A Nanobody Against the Response Regulator VirG

The surface that the binder covered was a patchwork of helices and loops, with hydrophobic side chains set among charged ones. It belonged to the two-component response regulator VirG from Tritonibacter multivorans, of which this sequence may be one domain.

Target: MAHVLVLEDDPGLRLVFAEALRRQGDRVDAVGSCAEAIAYLRCVCPSLVVLDLKIGSELSLSVADYAALRYPQLPVLCVTGCGMFAHGELFALSPNISCVLRKPVSIQDFRSTVQHMCTTLRCAAS

Starting nanobody: DVQLQESGGGLVQAGGSLRLSCAASGSISSFLSVGWWRQAPGKEREFVARIARGGSPQLADSVKGRFTISIDSAENTLALQMNRLKPEDTAVYYCFASSETEYWGQGTQVTVSS

Here is the predicted structure of the unmutated complex.
């Protein structure tokens, strides 16, 4: 079981991601704005952050940068459909970005990726 | 309220150089990151370069080896040195800074003629 923070501004997709992870036994906190995500991270260190790069009219790079500053070892899964970054640039944006999924992504691929990232962290811990 | 103002854009021949500057009304060192983005007509805005607090400069693949990003703390400015310019670099270039809120400049036009 992992503790996952999901940042996604589309309420429907946010619920779909959160429920997919809850079904596999994860504790999920989901937020719709960069300000909410940063407020969360000030007080709580989750096991993983799922980050959509485009949040409304904003970029969520501030959330990745805050996570890198505050929790250098907190992994970030980036899920994005935007064309703002060329192939490979997403990993260079933050040392915490460990995996990138490009939309459209199946819920099965999403869950499997999160489970892999969290299992790798738990294996290292034990 | 933070304001960002770009300068240094213009018309240049291919192979030439330009230096963009971005002046900030607040301290540049107080942001989580600062950088440059660009937008060509009819295209999405794309990443060019950034510096995150405590990190090394990061550049888009398309500009690596040609562009350099830097901060002048004494002048409180962000700079983008653009060398070996190509026509495909033609765009409006935006200064960007972020903390809990993102800030964008008005943009400066860079036109590279063949």

All structures and outcomes were computed rather than measured, with changes in binding reflecting how a prediction model judged each variant's interface. Numbering runs sequentially along each chain, without an antibody scheme.

At the start, the nanobody's framework residues Trp37 and Phe47 covered a hydrophobic patch formed by the target's Leu59, Leu61, Met84, Phe85 and Leu93. Leu32 in CDR1 rested on the target's Tyr66. Arg50 in CDR2 formed a salt bridge with target Asp65, and Glu100 in CDR3 did likewise with target Arg42. Every substitution was made in the nanobody and compared with the reference, the best design up to that point.

Gly54Phe, in CDR2, made the nanobody less likely to bind, by the model. The glycine had no steady contact with the target, and the variant could not be placed with confidence, so the contacts offered no explanation. The starting design remained the reference.

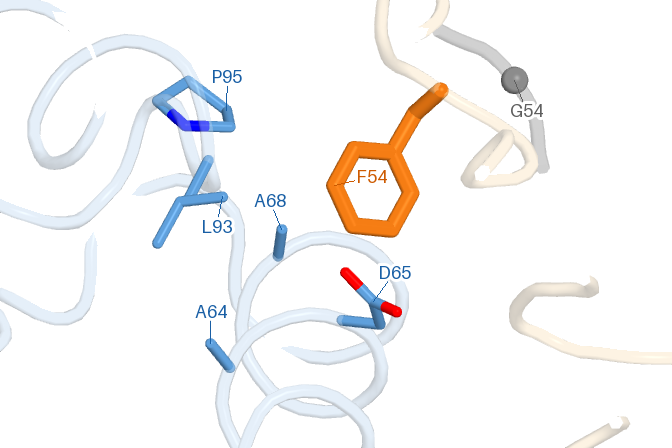
Gly54Phe near target Asp65, Ala68, Leu93 and Pro95, with the old side chain in gray, the new one in orange and the target's residues in blue. Dashes in these pictures mark polar contacts in a single prediction; the text follows the consensus of the predictions, so the two can differ.

Glu102Asp, in CDR3, was expected to enhance affinity and became the reference. Both acids packed against target Glu58 and hydrogen-bonded to the backbone of Leu59. The shorter side chain may have held that bond with less flexibility, although the unchanged contacts could not establish this.

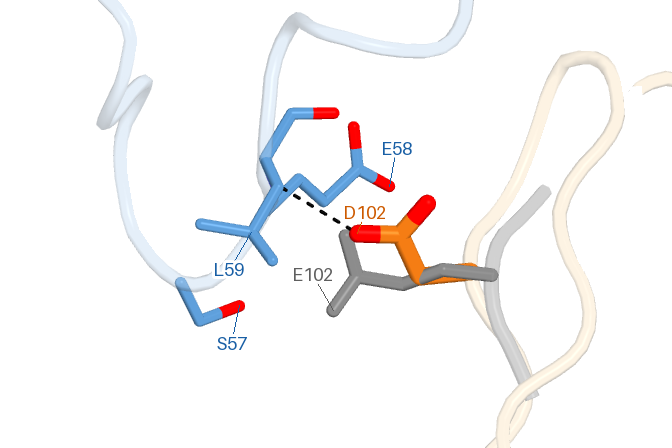
Glu102Asp beside target Ser57, Glu58 and Leu59.

With Ala52Pro + Phe96Met, predicted binding was stronger, and both substitutions were carried forward. Proline in CDR2 only grazed target Asp65, as alanine had, while methionine in CDR3 gave up the phenylalanine's packing on Leu59. Elsewhere, hydrogen bonds to the target's Asp65 and Ala92 disappeared. Proline might have stiffened its loop, but the contacts did not explain the gain, and neither change could be credited alone.

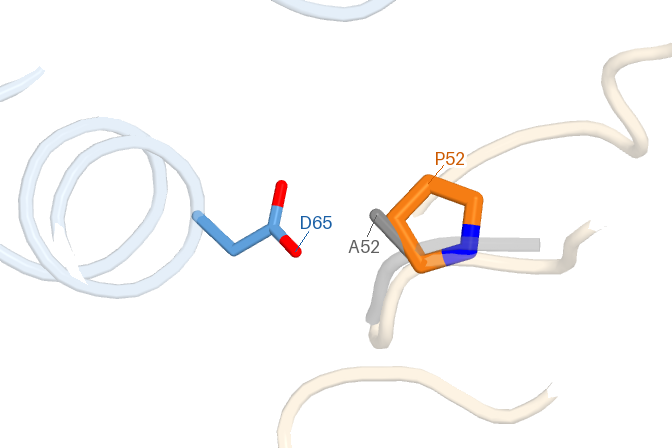
Ala52Pro next to target Asp65.

Arg50Leu was expected to reduce affinity sharply, and the reference stood. The arginine had packed on target Leu61, paired with Asp65 and hydrogen-bonded to the backbone of Leu93. The variant had no reliable pose. Leucine offers hydrocarbon but neither charge nor a side-chain hydrogen bond donor, which suggested that this site needed arginine's polar tip.

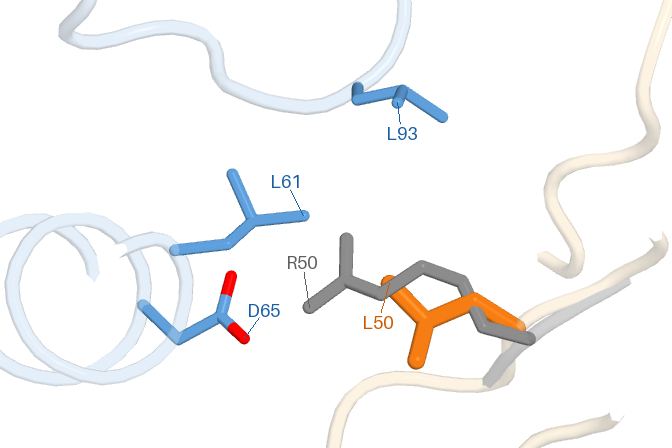
Arg50Leu, overlaid on the earlier design's pose, with target Leu61, Asp65 and Leu93.

Ser98Thr + Thr101Ser, both in CDR3, gave much weaker predicted binding and was set aside. Where Ser98 had merely brushed target Ser62, threonine packed on Leu61 and Ser62 and hydrogen-bonded to Asp65. However, position 101 lost its hydrogen bond to target Glu58, and the binder's Arg50 came away from Leu61. The new threonine may have disturbed its neighbors; in any case, new contacts did not guarantee a better prediction.

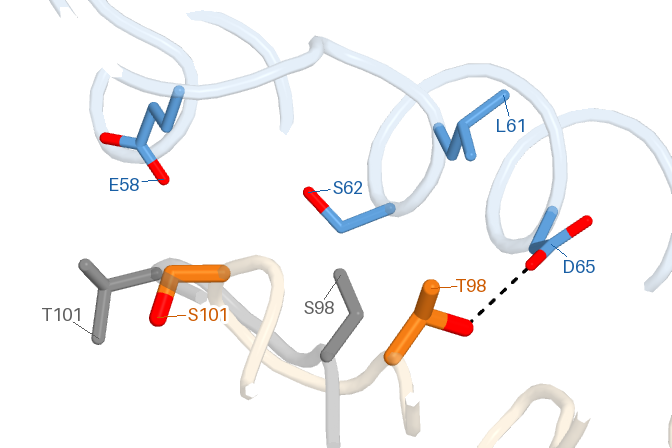
Ser98Thr + Thr101Ser among target Glu58, Leu61, Ser62 and Asp65.

The variant Gly54Phe + Thr101Arg was more likely to bind, by the model, and took over as the reference. The phenylalanine now lay against target Asp65, Ala68, Leu69 and Pro95, covering a largely nonpolar surface that glycine had left unused. Arg101 traded the threonine's hydrogen bond for a glancing contact with target Glu58. The binder's Asp61 also left target Glu89, losing a backbone hydrogen bond but ending a close approach of like charges. Since Gly54Phe alone had fared worse in the starting design, its value apparently depended on Arg101, the intervening substitutions, or both.

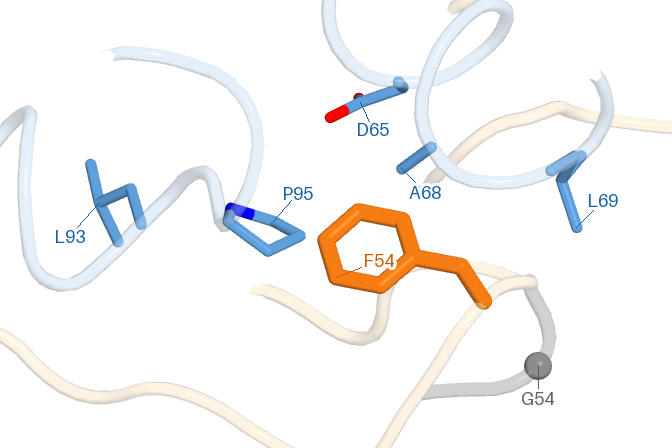
Gly54Phe with target Asp65, Ala68, Leu69, Leu93 and Pro95.

Leu32Gln + Asp102Pro left the nanobody far less likely to bind, by the model, and was dropped. No convincing pose emerged. Leu32 had packed on target Ser62 and Tyr66, where a polar amide would probably fit less well, and proline could not reproduce the aspartate's hydrogen bond to the Leu59 backbone. Either loss could have been responsible.

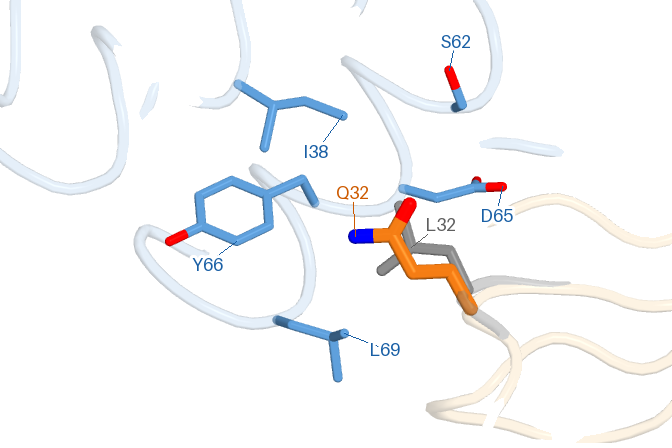
Leu32Gln, overlaid on the earlier design's pose, near target Ser62, Asp65 and Tyr66.

Predicted binding was also much weaker for Arg101Leu + Asp102Arg, which was discarded. The model could not settle on a placement. Arg101 had only skimmed target Glu58, whereas Asp102 had packed against it and bonded to the Leu59 backbone. A positive charge beside Glu58 might look attractive, but a long arginine probably could not replace that compact arrangement.

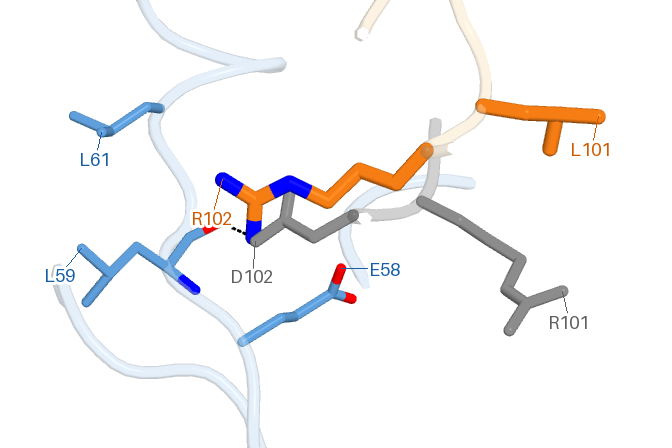
Arg101Leu + Asp102Arg beside target Glu58, Leu59 and Leu61.

Arg50Val + Asp102Tyr was expected to reduce affinity greatly, leaving the reference unchanged. Here too the pose was uncertain. Valine could not form the salt bridge to target Asp65, and tyrosine put a bulky ring where a small acid had met the Leu59 backbone. The result agreed with Arg50Leu, though it did not separate the two changes.

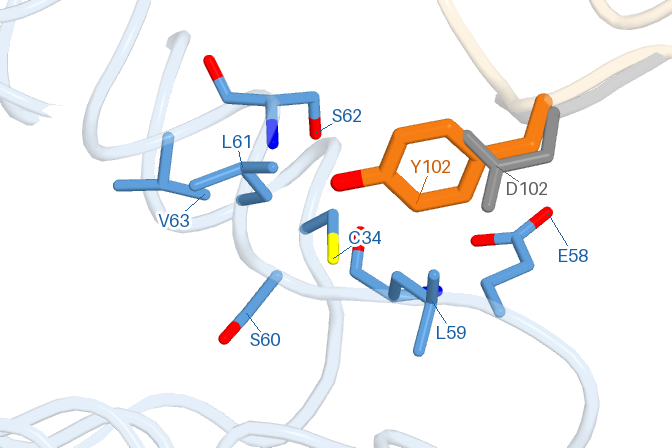
Asp102Tyr, overlaid on the earlier design's pose, near target Glu58, Leu59, Leu61 and Ser62.

For Arg53Tyr + Phe54His, in CDR2, predicted binding was weaker, and neither was kept. Tyrosine packed on target Leu69 just as arginine had. Histidine, though, only grazed Leu69 and lost the phenylalanine's packing on Asp65, Ala68 and Pro95, while the binder's Asp61 returned to target Glu89. The smaller, more polar ring seemed the likelier cause.

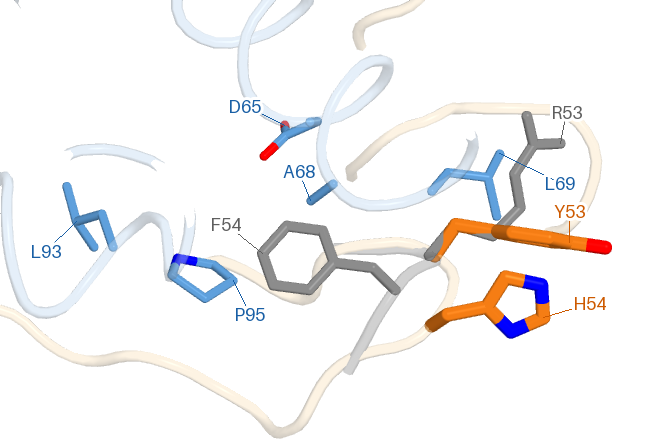
Arg53Tyr + Phe54His near target Asp65, Ala68, Leu69 and Pro95.

Arg53Lys + Arg101Gly made binding much less likely, by the model, and was not retained. Lysine kept the charge but lost the arginine's packing on target Leu69. Glycine, like Arg101, hardly met Glu58, yet the binder's Leu32 and Ser99 both lost their hold on target Ser62. Glycine may have loosened CDR3, although the lysine could also have contributed.

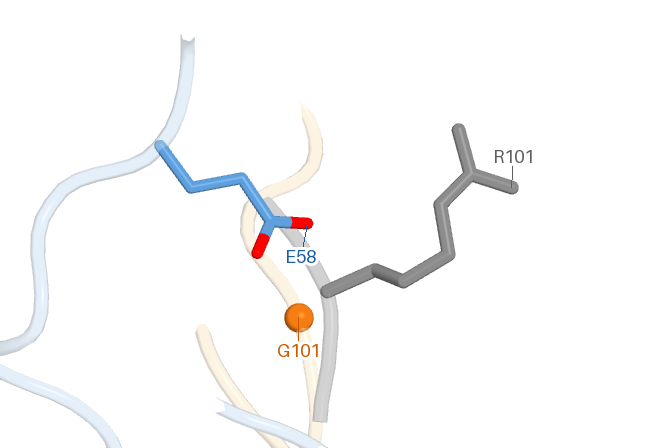
Arg101Gly near target Glu58.

Ser99Ile + Arg101Gly was likewise expected to reduce affinity substantially, so the reference stayed. No dependable pose was found. Ser99 had hydrogen-bonded to target Ser62 through its backbone, an interaction that isoleucine could in principle keep. A branched side chain, together with glycine replacing the arginine near Glu58, may have altered the loop shape that supported it.

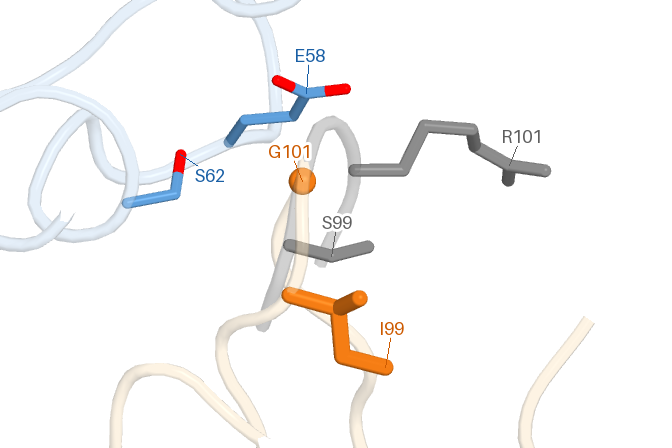
Ser99Ile + Arg101Gly near target Glu58 and Ser62.

Leu32Val on its own produced far weaker predicted binding and was rejected. The model could not confidently dock the variant. Valine is hydrophobic too, but it is shorter and branches closer to the backbone, so the packing on target Ser62 and Tyr66 probably depended on leucine's reach and shape.

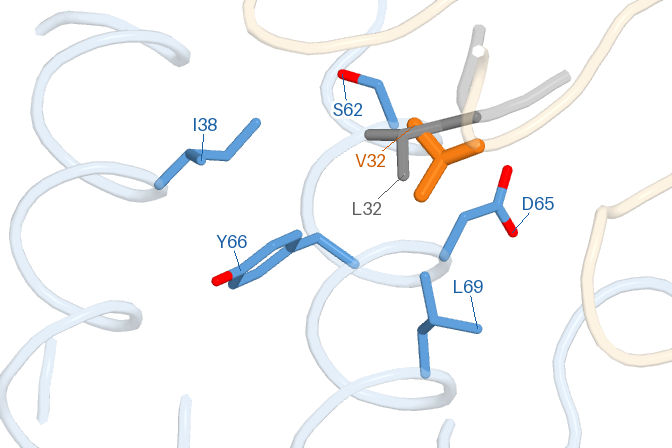
Leu32Val near target Ser62, Asp65 and Tyr66.

Phe54Val + Ser99Asp was less likely to bind, by the model, and did not replace the reference. Aspartate preserved the backbone hydrogen bond to target Ser62, but valine reached only Leu69, leaving the rest of the phenylalanine's patch. The binder's Glu100 also lost its packing on target Ala35. Hydrogen bonds gained elsewhere apparently did not make up for the reduced coverage.

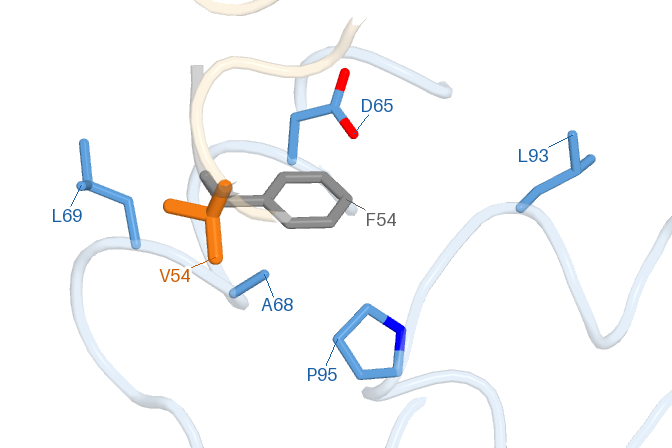
Phe54Val with target Asp65, Ala68, Leu69 and Pro95.

A large drop in affinity was expected for Met96Phe + Glu100Asp, and it went no further. Neither residue at position 96 touched the target steadily. Glu100 had packed on target Ala35 and Ile38 and reached Arg42, whereas aspartate only brushed the surface and made no salt bridge. The shortening that suited position 102 seemed to leave this charge out of range.

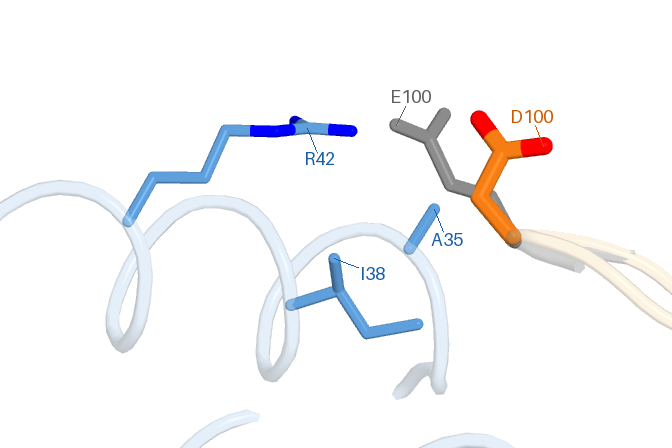
Glu100Asp with target Ala35, Ile38 and Arg42.

Phe54Tyr weakened predicted binding, so phenylalanine stayed. Tyrosine kept the ring's packing and added hydrogen bonds to target Asp65 and the Leu93 backbone, while the binder's Arg53 slipped off Leu69. The cost of burying a hydroxyl, or that neighboring loss, may have outweighed the new bonds.

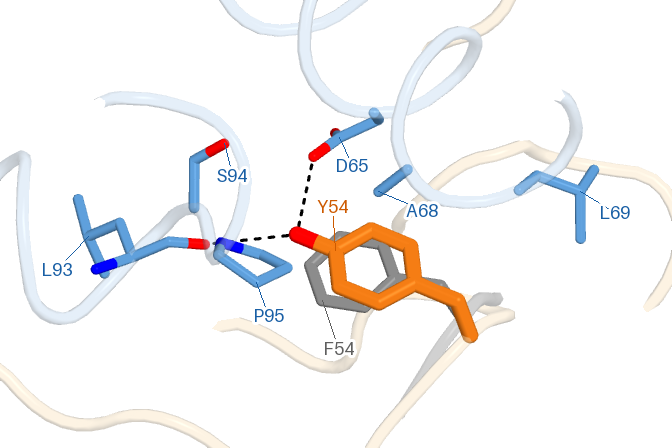
Phe54Tyr among target Asp65, Ala68, Leu69, Leu93 and Pro95.

With Leu32Ser, the nanobody was far less likely to bind, by the model, and the reference held. Serine lost target Tyr66 and only skimmed Ser62 and Asp65. The effect spread to CDR2, where Arg53 left target Leu69 and Phe54 left Asp65 and Ala68. Leucine therefore seemed to help seat the neighboring loop as well.

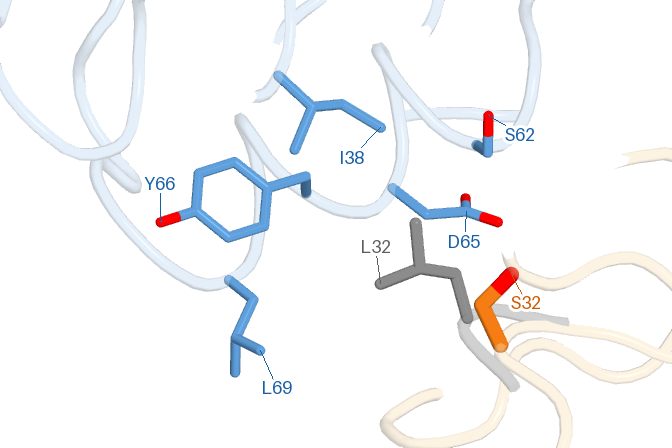
Leu32Ser near target Ser62, Asp65 and Tyr66.

Leu32Pro + Glu100Leu was expected to reduce affinity severely and was not adopted. Its placement was unreliable. Proline probably lacked leucine's reach toward target Tyr66, and leucine at position 100, although plausible beside Ile38, had no charge to pair with Arg42.

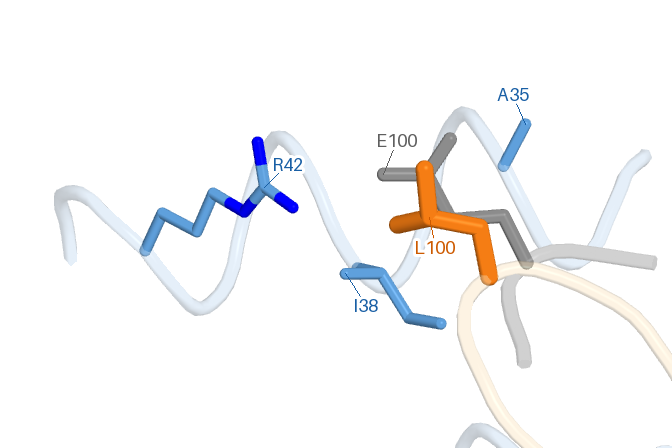
Glu100Leu near target Ala35, Ile38 and Arg42.

Ser99Val + Glu100Asp gave much weaker predicted binding and was set aside. Valine lost the backbone hydrogen bond to target Ser62, and aspartate again failed to bridge to Arg42 or pack firmly on Ile38. Elsewhere, the binder's Arg50 and Arg53 lost their packing on target Leu61 and Leu69. The repeated loss of the salt bridge pointed to glutamate's length, though Glu100Asp was never tried alone.

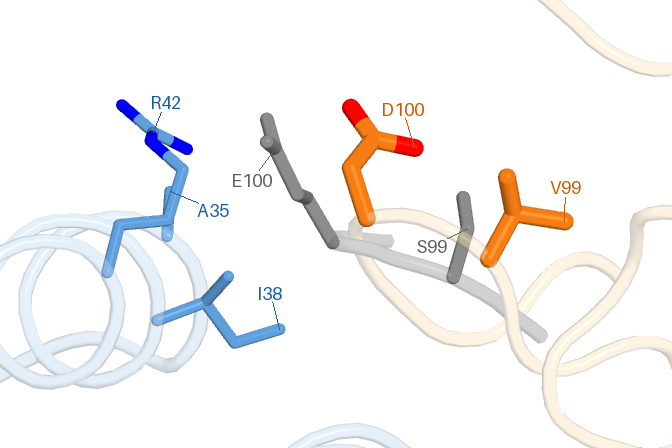
Glu100Asp, from the variant with Ser99Val, near target Ala35, Ile38 and Arg42.

The best design overall carried Ala52Pro + Gly54Phe + Phe96Met + Thr101Arg + Glu102Asp. Its predicted binding was far stronger than that of the start, and its modelled interface was confident.

Final nanobody: DVQLQESGGGLVQAGGSLRLSCAASGSISSFLSVGWWRQAPGKEREFVARIPRFGSPQLADSVKGRFTISIDSAENTLALQMNRLKPEDTAVYYCMASSERDYWGQGTQVTVSS

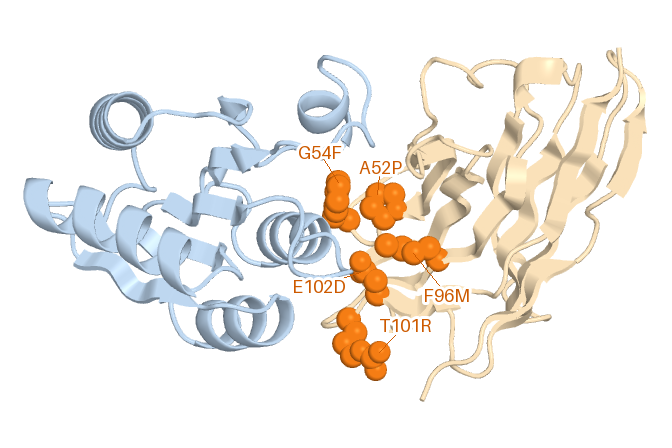
The final complex, with the target in pale blue, the binder in pale orange and the side chains that differ from the start as orange spheres.

For this target, the predictions favored a binder with Leu32 against target Ser62 and Tyr66, and with Arg50 linking target Asp65 to the Leu93 backbone. They favored a long acid at binder position 100, reaching past target Ile38 to Arg42, and a short acid at 102, bonding to the Leu59 backbone. Given the other retained substitutions, phenylalanine at 54 best suited the patch around target Ala68, Leu69 and Pro95. The binder's Arg53 added packing on Leu69, and Ser99 held Ser62 through its backbone. The framework's Trp37 and Phe47 covered the patch around target Phe85, but were never varied.

The predictions disfavored smaller or polar residues at binder position 32, loss of the charge at 50, and a smaller or more polar side chain at 54. Variants that shortened or neutralized 100, put branched hydrophobic residues at 99, glycine at 101, or proline or bulky residues at 102 also fared poorly, though always alongside another change. Overall, the model preferred side chains of the right length and shape over additional hydrogen bonds.